A two-helix minibinder for a SigE family sigma factor

The binder covers a largely helical surface on a SigE family RNA polymerase sigma factor from an Actinomycetota bacterium, where aromatic and aliphatic side chains lie among charged ones. All structures and outcomes here are computed, and none has been tested in the laboratory.

Target sequence: MWTSAGAAEVELADFEAFYLRSGRSMLVLAFSLTGSWSAAEDLVQEAFVAAHRRWDVVGRYDDPAGWVRRVITNAAVSRWRRLSRELRVRERLASRAAIPPSEADAVDARFWAAVQDLPRQQRVVTVLHYVEDLSVDSIASIVGCTSGTVKTQLFRARRTLAVRLGAPFEEQSDG

Starting binder: DVLRILERQLDDALADYFRARRRAEDGGEDAEAEAREARELLRARGEIYFSALGEWIYHNVLR

Here is the predicted structure of the unmutated complex.
Amino acid sequence: MWTSAGAAEVELADFEAFYLRSGRSMLVLAFSLTGSWSAAEDLVQEAFVAAHRRWDVVGRYDDPAGWVRRVITNAAVSRWRRLSRELRVRERLASRAAIPPSEADAVDARFWAAVQDLPRQQRVVTVLHYVEDLSVDSIASIVGCTSGTVKTQLFRARRTLAVRLGAPFEEQSDG
Amino acid sequence: DVLRILERQLDDALADYFRARRRAEDGGEDAEAEAREARELLRARGEIYFSALGEWIYHNVLR
């Protein structure tokens, strides 16, 4: 007779339903922040394992997805710091390992490369805003800063992305 | 249209991977192979979706 697994299933929220409902957005967030599907899958798996382990608490939040986003964002920032010290690895692996022939000027490839080149704070707010379609106030809550700071970082990121995406230089901003 | 189709395909791959991983945690040789296969499909679906999403954001949100 089973009973030890039966801390009578708390009916706060079904974890599987939560995973199925939010998994794609978390994977997109993690990939947007890391630029690597392998890293993104690991980050998402680790974040959902952490949420599952604490589901009796996390499932009761008004926004369990926000909690998971914070875990992913923090982990991606930590990984980014380490990876940015690998100054020459990107050239060697990209040229040898598995670059399929593709359009190097494709807009989607240039977009994601430009996002990866943003400073860490700008990348995070940009991904949360443009990729996840979150409001400035929600982003501020996730990142732990003011809405004004988020707006400033988004402005800087947008300017940098405009330059990097091959648009002609817009010098009249001045302004 | 196309982006929504790709979203659905990615969602299905995520569900398959989630279930395969849970079965692999319970053990079994076939479950490990299924989890690896589901992960490869998830990767392929993600790459296609992410490419389409980046193009959509560039044209519809940034410019």
């Amino acid at each position: 007779m089973w009973t030890s697994a039966g801390a009578a299933e708390v009916e706060l929220a079904d974890f599987e339903a939560f995973y199925l409902r939010s998994g794609r957005s978390m994977l997109v967030l993690a990939f947007s922040l890391t630029g690597s599907w392998s890293a993104a899958e690991d980050l998402v798996q680790e974040a959902f394992v952490a949420a599952h382990r604490r589901w009796d608490v996390v499932g009761r939040y008004d926004d369990p997805a926000g909690w998971v986003r914070r875990v992913i964002t923090n982990a991606a920032v930590s990984r980014w710091r380490r990876l940015s010290r690998e100054l020459r690895v990107r050239e060697r692996l990209a040229s040898r390992a598995a670059i399929p022939p593709s359009e190097a000027d494709a807009v989607d490839a240039r977009f994601w490369a430009a996002v990866q080149d943003l400073p860490r704070q700008q990348r995070v707010v940009t991904v949360l805003h443009y990729v996840e379609d979150l409001s400035v106030d929600s982003i501020a809550s996730i990142v732990g800063c003011t809405s004004g700071t988020v707006k400033t970082q988004l402005f800087r990121a947008r300017r940098t992305l405009a330059v990097r995406l091959g648009a002609p230089f817009e010098e009249q901003s001045d302004g | 249209d196309v982006l929504r189709i790709l979203e659905r395909q990615l969602d299905d791959a995520l569900a398959d991977y989630f279930r395969a991983r849970r079965r692999a945690e319970d053990g079994g040789e076939d479950a490990e192979a299924e989890a690896r296969e589901a992960r490869e499909l998830l990767r392929a679906r993600g790459e296609i979706y992410f490419s389409a999403l980046g193009e959509w954001i560039y044209h519809n949100v940034l410019r």

The binder's first helix lies along the target's F15, E16, Y19 and R24. Its second runs from the target's E41 and W37 past F111 to Y130 and L165. Every swap is in the binder, and each trial is compared with the reference, the best design so far.

Trial 1. What happens with E to L at position 47 and Y to W at position 58?

Result: Predicted affinity is higher, and this design becomes the reference. E47 rested against the target's W37, which L47 only grazes. Y58 met the target's V107 and L165, while W58 meets L161 and L165. The larger ring may suit those leucines, but neither swap is tested alone.

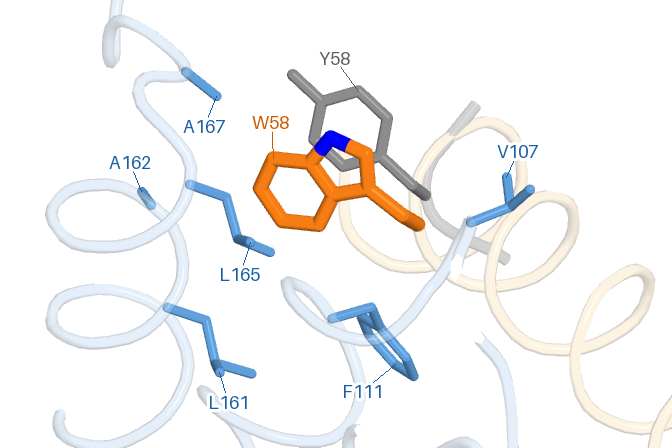
Y to W at position 58 near the target's V107, L161 and L165, with the old side chain gray, the new one orange and target residues blue. These views use one predicted model apiece and draw its polar contacts as dashes; the description keeps to bonds found in a majority of the models.

Trial 2. What about W to A at position 58 with L to M at position 62?

Result: Predicted affinity is about the same, and the reference stays. A58 gives up the target's L161 and L165, but M62 leaves F111 and Y130 to cover those leucines, perhaps compensating.

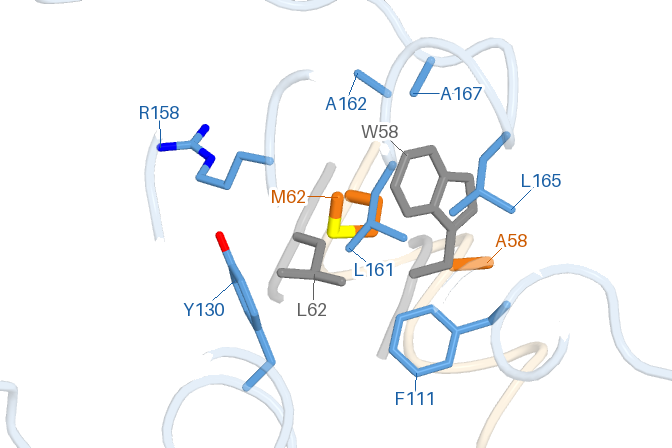
W to A at position 58 and L to M at position 62, beside the target's F111, L161 and L165.

Trial 3. How do E to Y at position 7 and F to R at position 18 fare?

Result: The pair is predicted to weaken binding greatly. The variant has no reliable placement, so its contacts are unknown. In the reference, E7 forms a salt bridge with the target's R24, and F18 lies against F15, E16 and Y19. Tyrosine lacks the charge for the first role, and arginine the ring for the second.

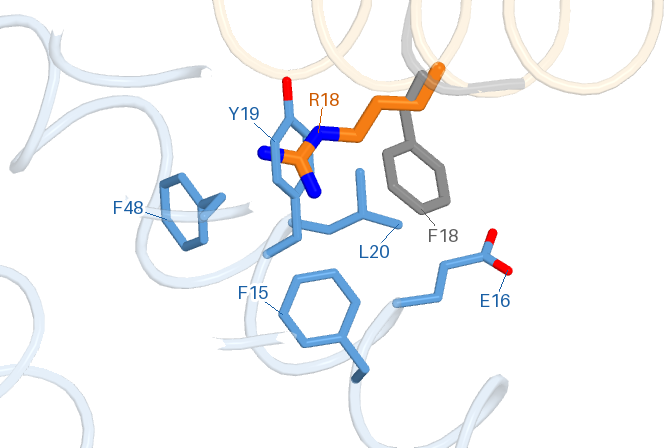
F to R at position 18, overlaid on the reference's pose near the target's F15, E16 and Y19.

Trial 4. What follows from L to E at position 47 and G to E at position 54?

Result: Predicted affinity is far lower. E47 regains its original contact with the target's W37. Where G54 only skimmed the target's F111 and W112, E54 presses against both and hydrogen bonds to W112, but also sits close to the negative D108. Repulsion and crowding plausibly outweigh the new bond.

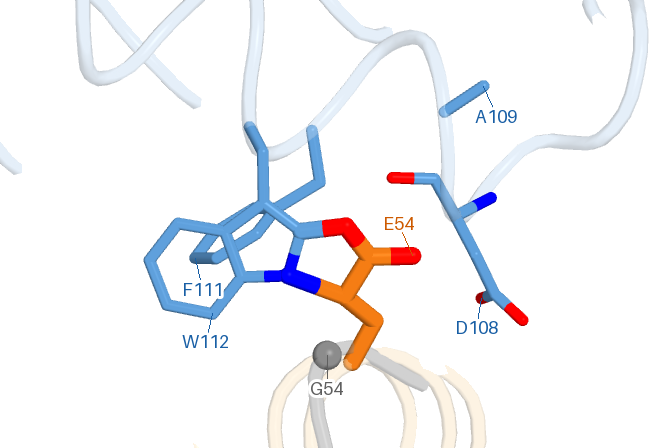
G to E at position 54, beside the target's D108, F111 and W112.

Trial 5. What do L to E at position 14 and R to Y at position 22 do?

Result: They are predicted to diminish binding sharply, and the binder's position becomes uncertain. R22 only brushed the target's L12, whereas L14 nestled against G23, R24 and L27. Putting a charge in that snug spot is the likelier problem.

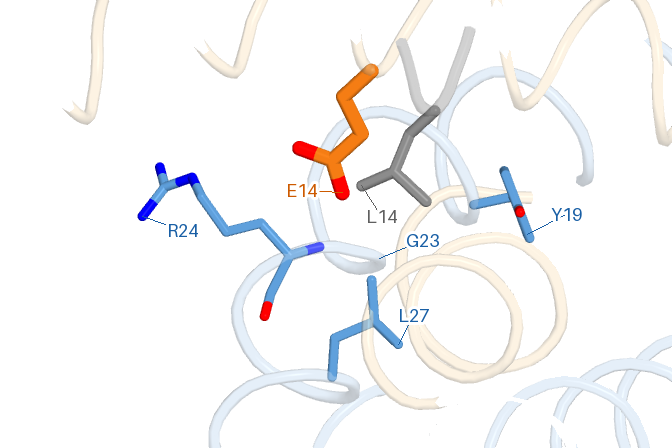
L to E at position 14, overlaid on the reference's pose near the target's G23, R24 and L27.

Trial 6. And D to N at position 11 with R to L at position 43?

Result: Predicted affinity falls steeply, with no dependable bound arrangement. Neutral asparagine cannot keep D11's salt bridge to the target's R24, and leucine replaces the long, positive side chain that lay on the target's W37. Either loss could matter.

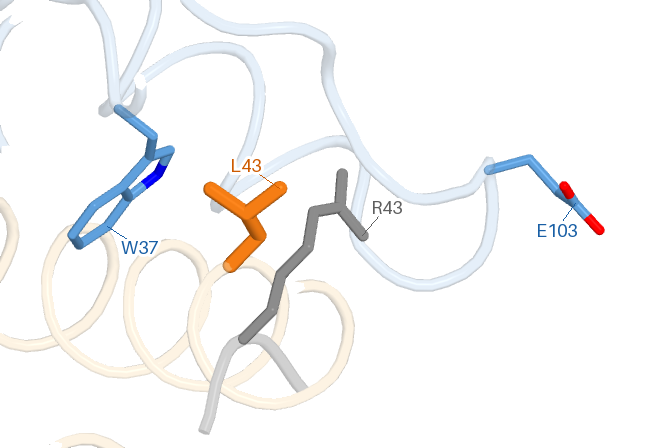
R to L at position 43, near the target's W37 and E103.

Trial 7. How does D to E at position 11 go with R to V at position 43?

Result: Binding is predicted to weaken greatly, again without a trustworthy pose. Glutamate keeps the charge facing the target's R24, though with a longer reach. Short, branched valine may be a poor substitute for arginine against the target's W37.

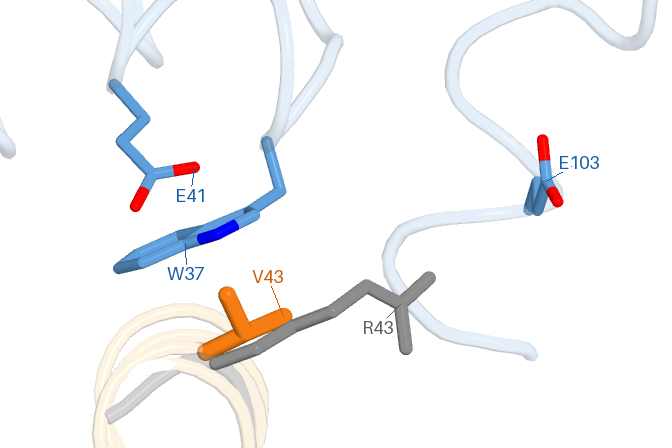
R to V at position 43, overlaid on the reference's pose near the target's W37 and E41.

Trial 8. What comes of L to R at position 47 and V to G at position 61?

Result: Predicted affinity is lower. R47 makes fuller contact than leucine did, lying on the target's W37 and A104 and hydrogen bonding to the backbone of E103 and A104. G61, however, loses most of valine's contact with the target's Y130, and glycine may also loosen the helix.

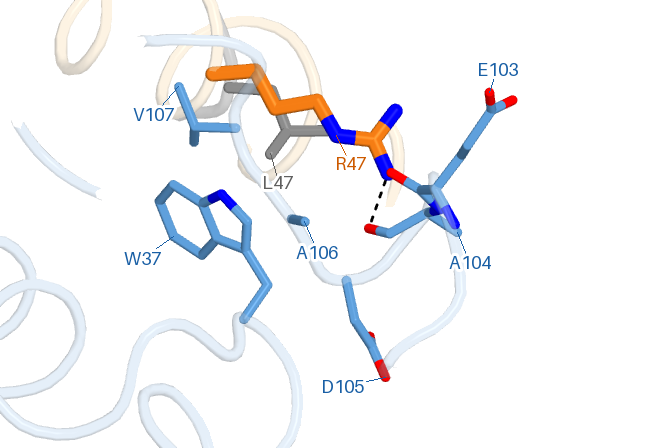
L to R at position 47, beside the target's W37, E103 and A104.

Trial 9. What is the effect of L to I at position 14 and R to F at position 43?

Result: Predicted affinity is much lower, and the binder cannot be placed with confidence. Isoleucine branches nearer the backbone than leucine and may fit poorly against the target's G23. Phenylalanine removes the positive charge beside the target's W37.

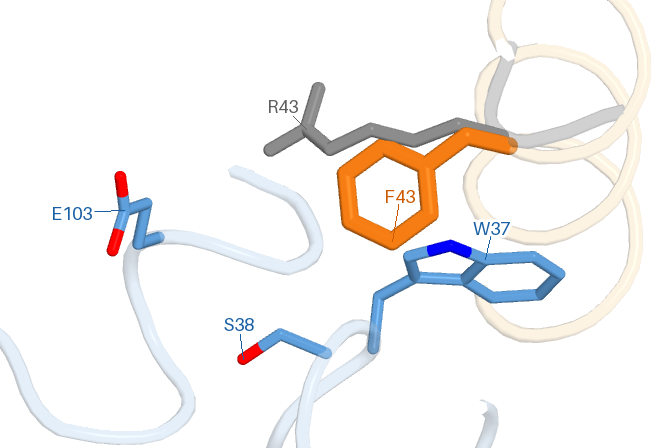
R to F at position 43, overlaid on the reference's pose near the target's W37 and S38.

Trial 10. What if the swaps are E to W at position 7 and L to M at position 47?

Result: Together they are predicted to diminish binding greatly. W7 still touches the target's R24 but cannot form the salt bridge, and the binder's R19 loses its own with the target's E16. M47 gains closer contact with the target's F31 and W37, so the lost charge pairs seem the likelier cause.

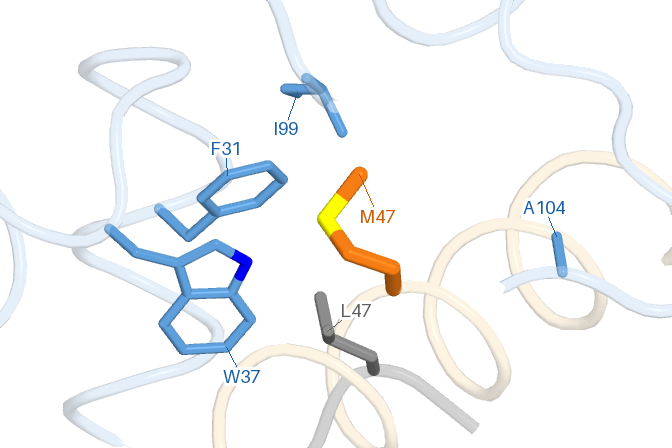
L to M at position 47, beside the target's F31 and W37.

Trial 11. How about L to T at position 14 and Y to K at position 49?

Result: Predicted affinity drops a long way, and no clear binding mode emerges. Threonine offers less nonpolar surface to the target's G23, R24 and L27. Lysine replaces a ring that lay on the target's R24 and V28, and might be repelled by that arginine.

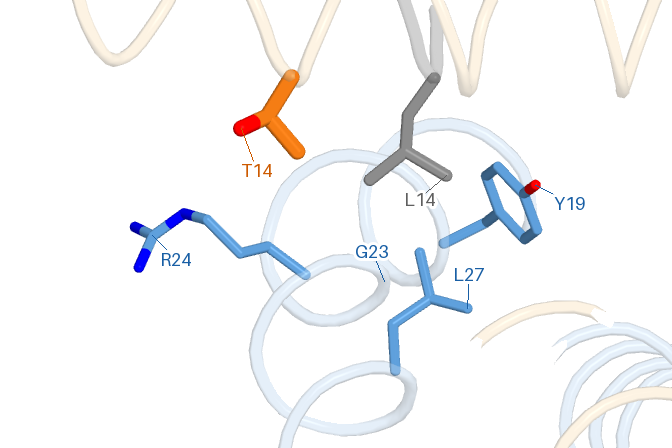
L to T at position 14, overlaid on the reference's pose near the target's G23, R24 and L27.

Trial 12. Where do F to L at position 50 and L to D at position 62 lead?

Result: Predicted affinity is essentially unchanged, so the reference stands. Like F50, L50 contacts the target's V28, F31 and W37, though it trades L27 for W112. D62 gives up packing against the target's F111 and Y130 for a salt bridge with R158, possibly an even exchange.

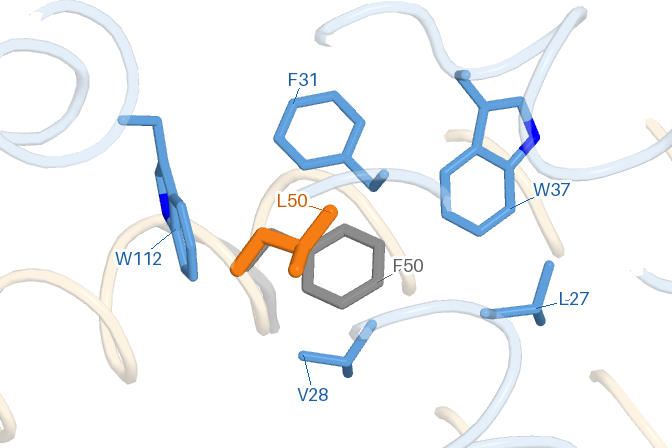
F to L at position 50, among the target's V28, F31, W37 and W112.

Trial 13. What do L to Q at position 14 and L to W at position 47 bring?

Result: They are predicted to weaken binding severely. Q14 keeps leucine's contacts with the target's G23 and L27 and adds hydrogen bonds to the backbone of G23 and R24. W47 reaches the target's F31, but the binder's Y49, F50 and L53 each lose contact with part of the target, suggesting that the second helix is nudged out of place.

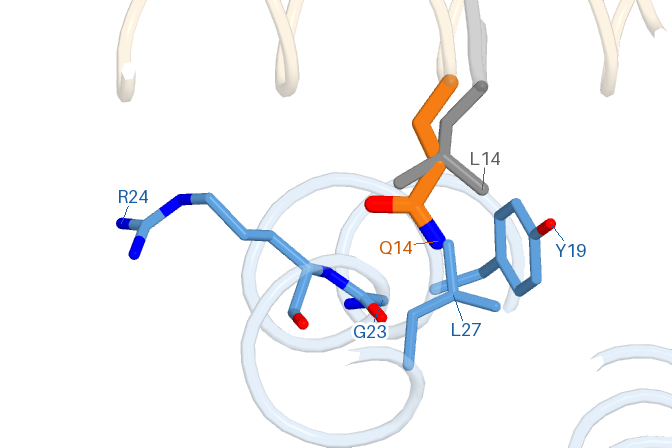
L to Q at position 14, beside the target's G23, R24 and L27.

Trial 14. What happens with E to D at position 7 and R to M at position 19?

Result: Predicted affinity is lower. D7 keeps the salt bridge to the target's R24, but the binder's D11 loses its own. M19 cannot pair with the target's E16 as arginine did, and only brushes L20. The thinner charge network may explain the decline.

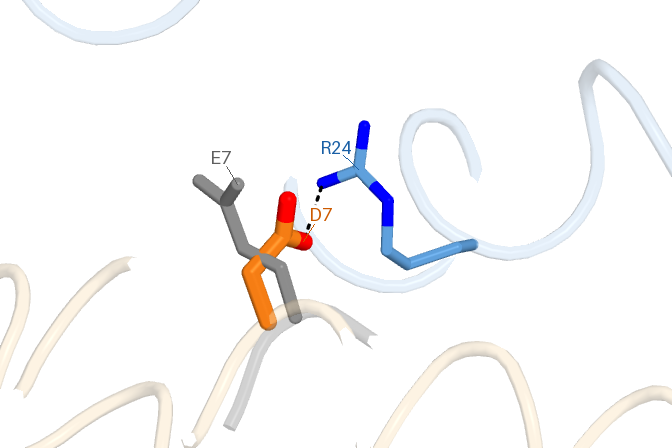
E to D at position 7, beside the target's R24.

Trial 15. How do R to K at position 43 and L to I at position 62 fare?

Result: The pair is predicted to strengthen binding, and this design is the new reference. K43 lies on the target's W37 as arginine did, keeping the positive charge. I62 retains the target's F111 and Y130 and packs against R158 in place of a backbone hydrogen bond. These modest changes do not clearly explain the gain.

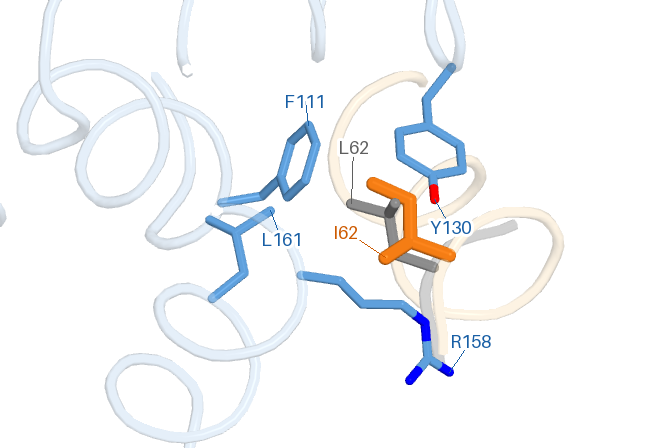
L to I at position 62, beside the target's F111, Y130 and R158.

Trial 16. What about F to L at position 50 with G to A at position 54?

Result: Binding is predicted to weaken. L50 again trades the target's L27 for W112. A54 presses on the target's D108, F111 and W112, where glycine made little contact. Since L50 was tolerated in trial 12, albeit in a different background, suspicion falls on the added methyl group.

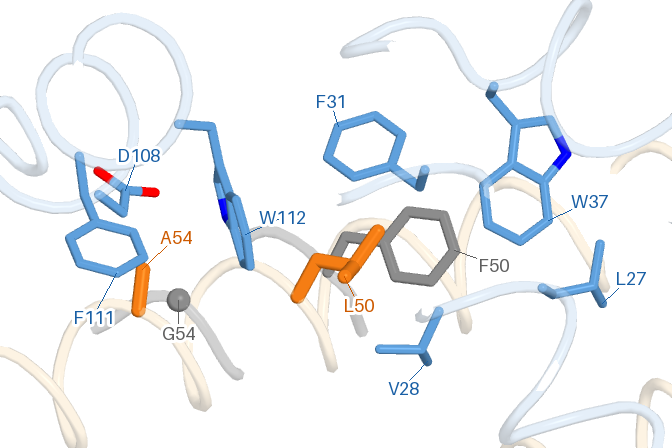
F to L at position 50 and G to A at position 54, near the target's F31, D108 and W112.

Trial 17. And R to Q at position 21 with G to A at position 54?

Result: Predicted affinity is lower. Q21 loses only a faint touch on the target's Q45. A54 again meets the target's D108, F111 and W112, while the binder's L53 comes away from W112, and W58 from F111 and L161. Alanine may be acting as a wedge.

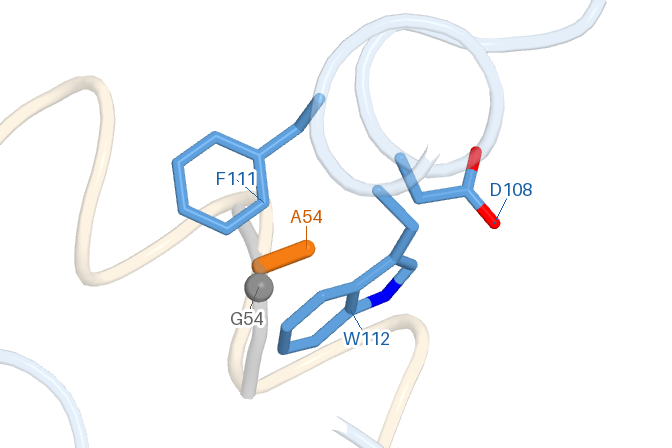
G to A at position 54, beside the target's D108, F111 and W112.

Trial 18. What follows from G to A at position 54 and I to L at position 57?

Result: These swaps are predicted to diminish binding. L57 keeps the target's F111 but loses V131. A54 makes the same contacts as before, and the binder's W58 again parts from F111, consistent with crowding.

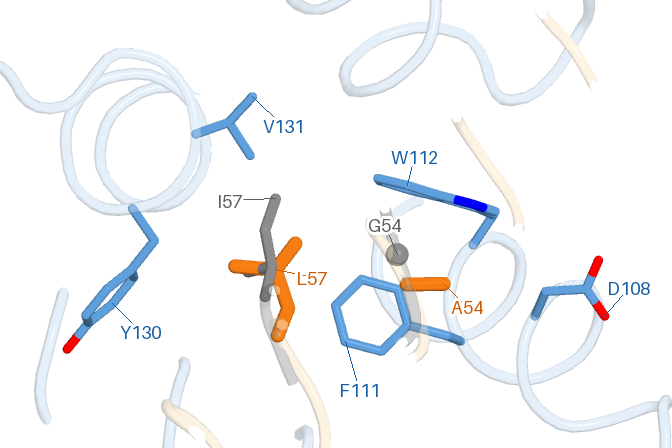
G to A at position 54 and I to L at position 57, near the target's F111, W112 and V131.

The best design overall comes from trial 15. It carries K43, L47, W58 and I62, with a confidently modelled interface and far higher predicted affinity than the start.

Final binder: DVLRILERQLDDALADYFRARRRAEDGGEDAEAEAREARELLKARGLIYFSALGEWIWHNVIR

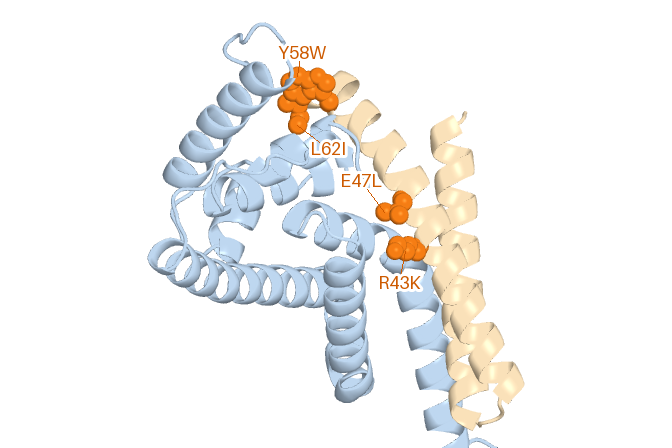
The whole final complex, with the target pale blue, the binder pale orange and side chains that differ from the start as orange spheres.

What does this target want from a binder? Swaps came in pairs, so preferences at single positions are inferences. On the first helix, the predictions favor acidic residues at binder positions 7 and 11 facing the target's R24, and arginines at 19 and 22 facing E16. Between them, L14 and F18 supply nonpolar packing, and every variant replacing L14 fares much worse.

On the second helix, they favor a long, positive side chain at 43 against the target's W37, with R39 pairing with E41. Nonpolar or aromatic residues at 49, 50 and 53 cover the target's V28, F31 and W112, and those at 57, 58, 61 and 62 cover F111, Y130 and L165. Positions 50, 58 and 62 allow some variation.

The predictions argue against nonpolar residues at 43, aromatics at 7, glycine at 61 and adding a side chain at 54, where glycine appears to let the helix sit close to the target's F111 and W112.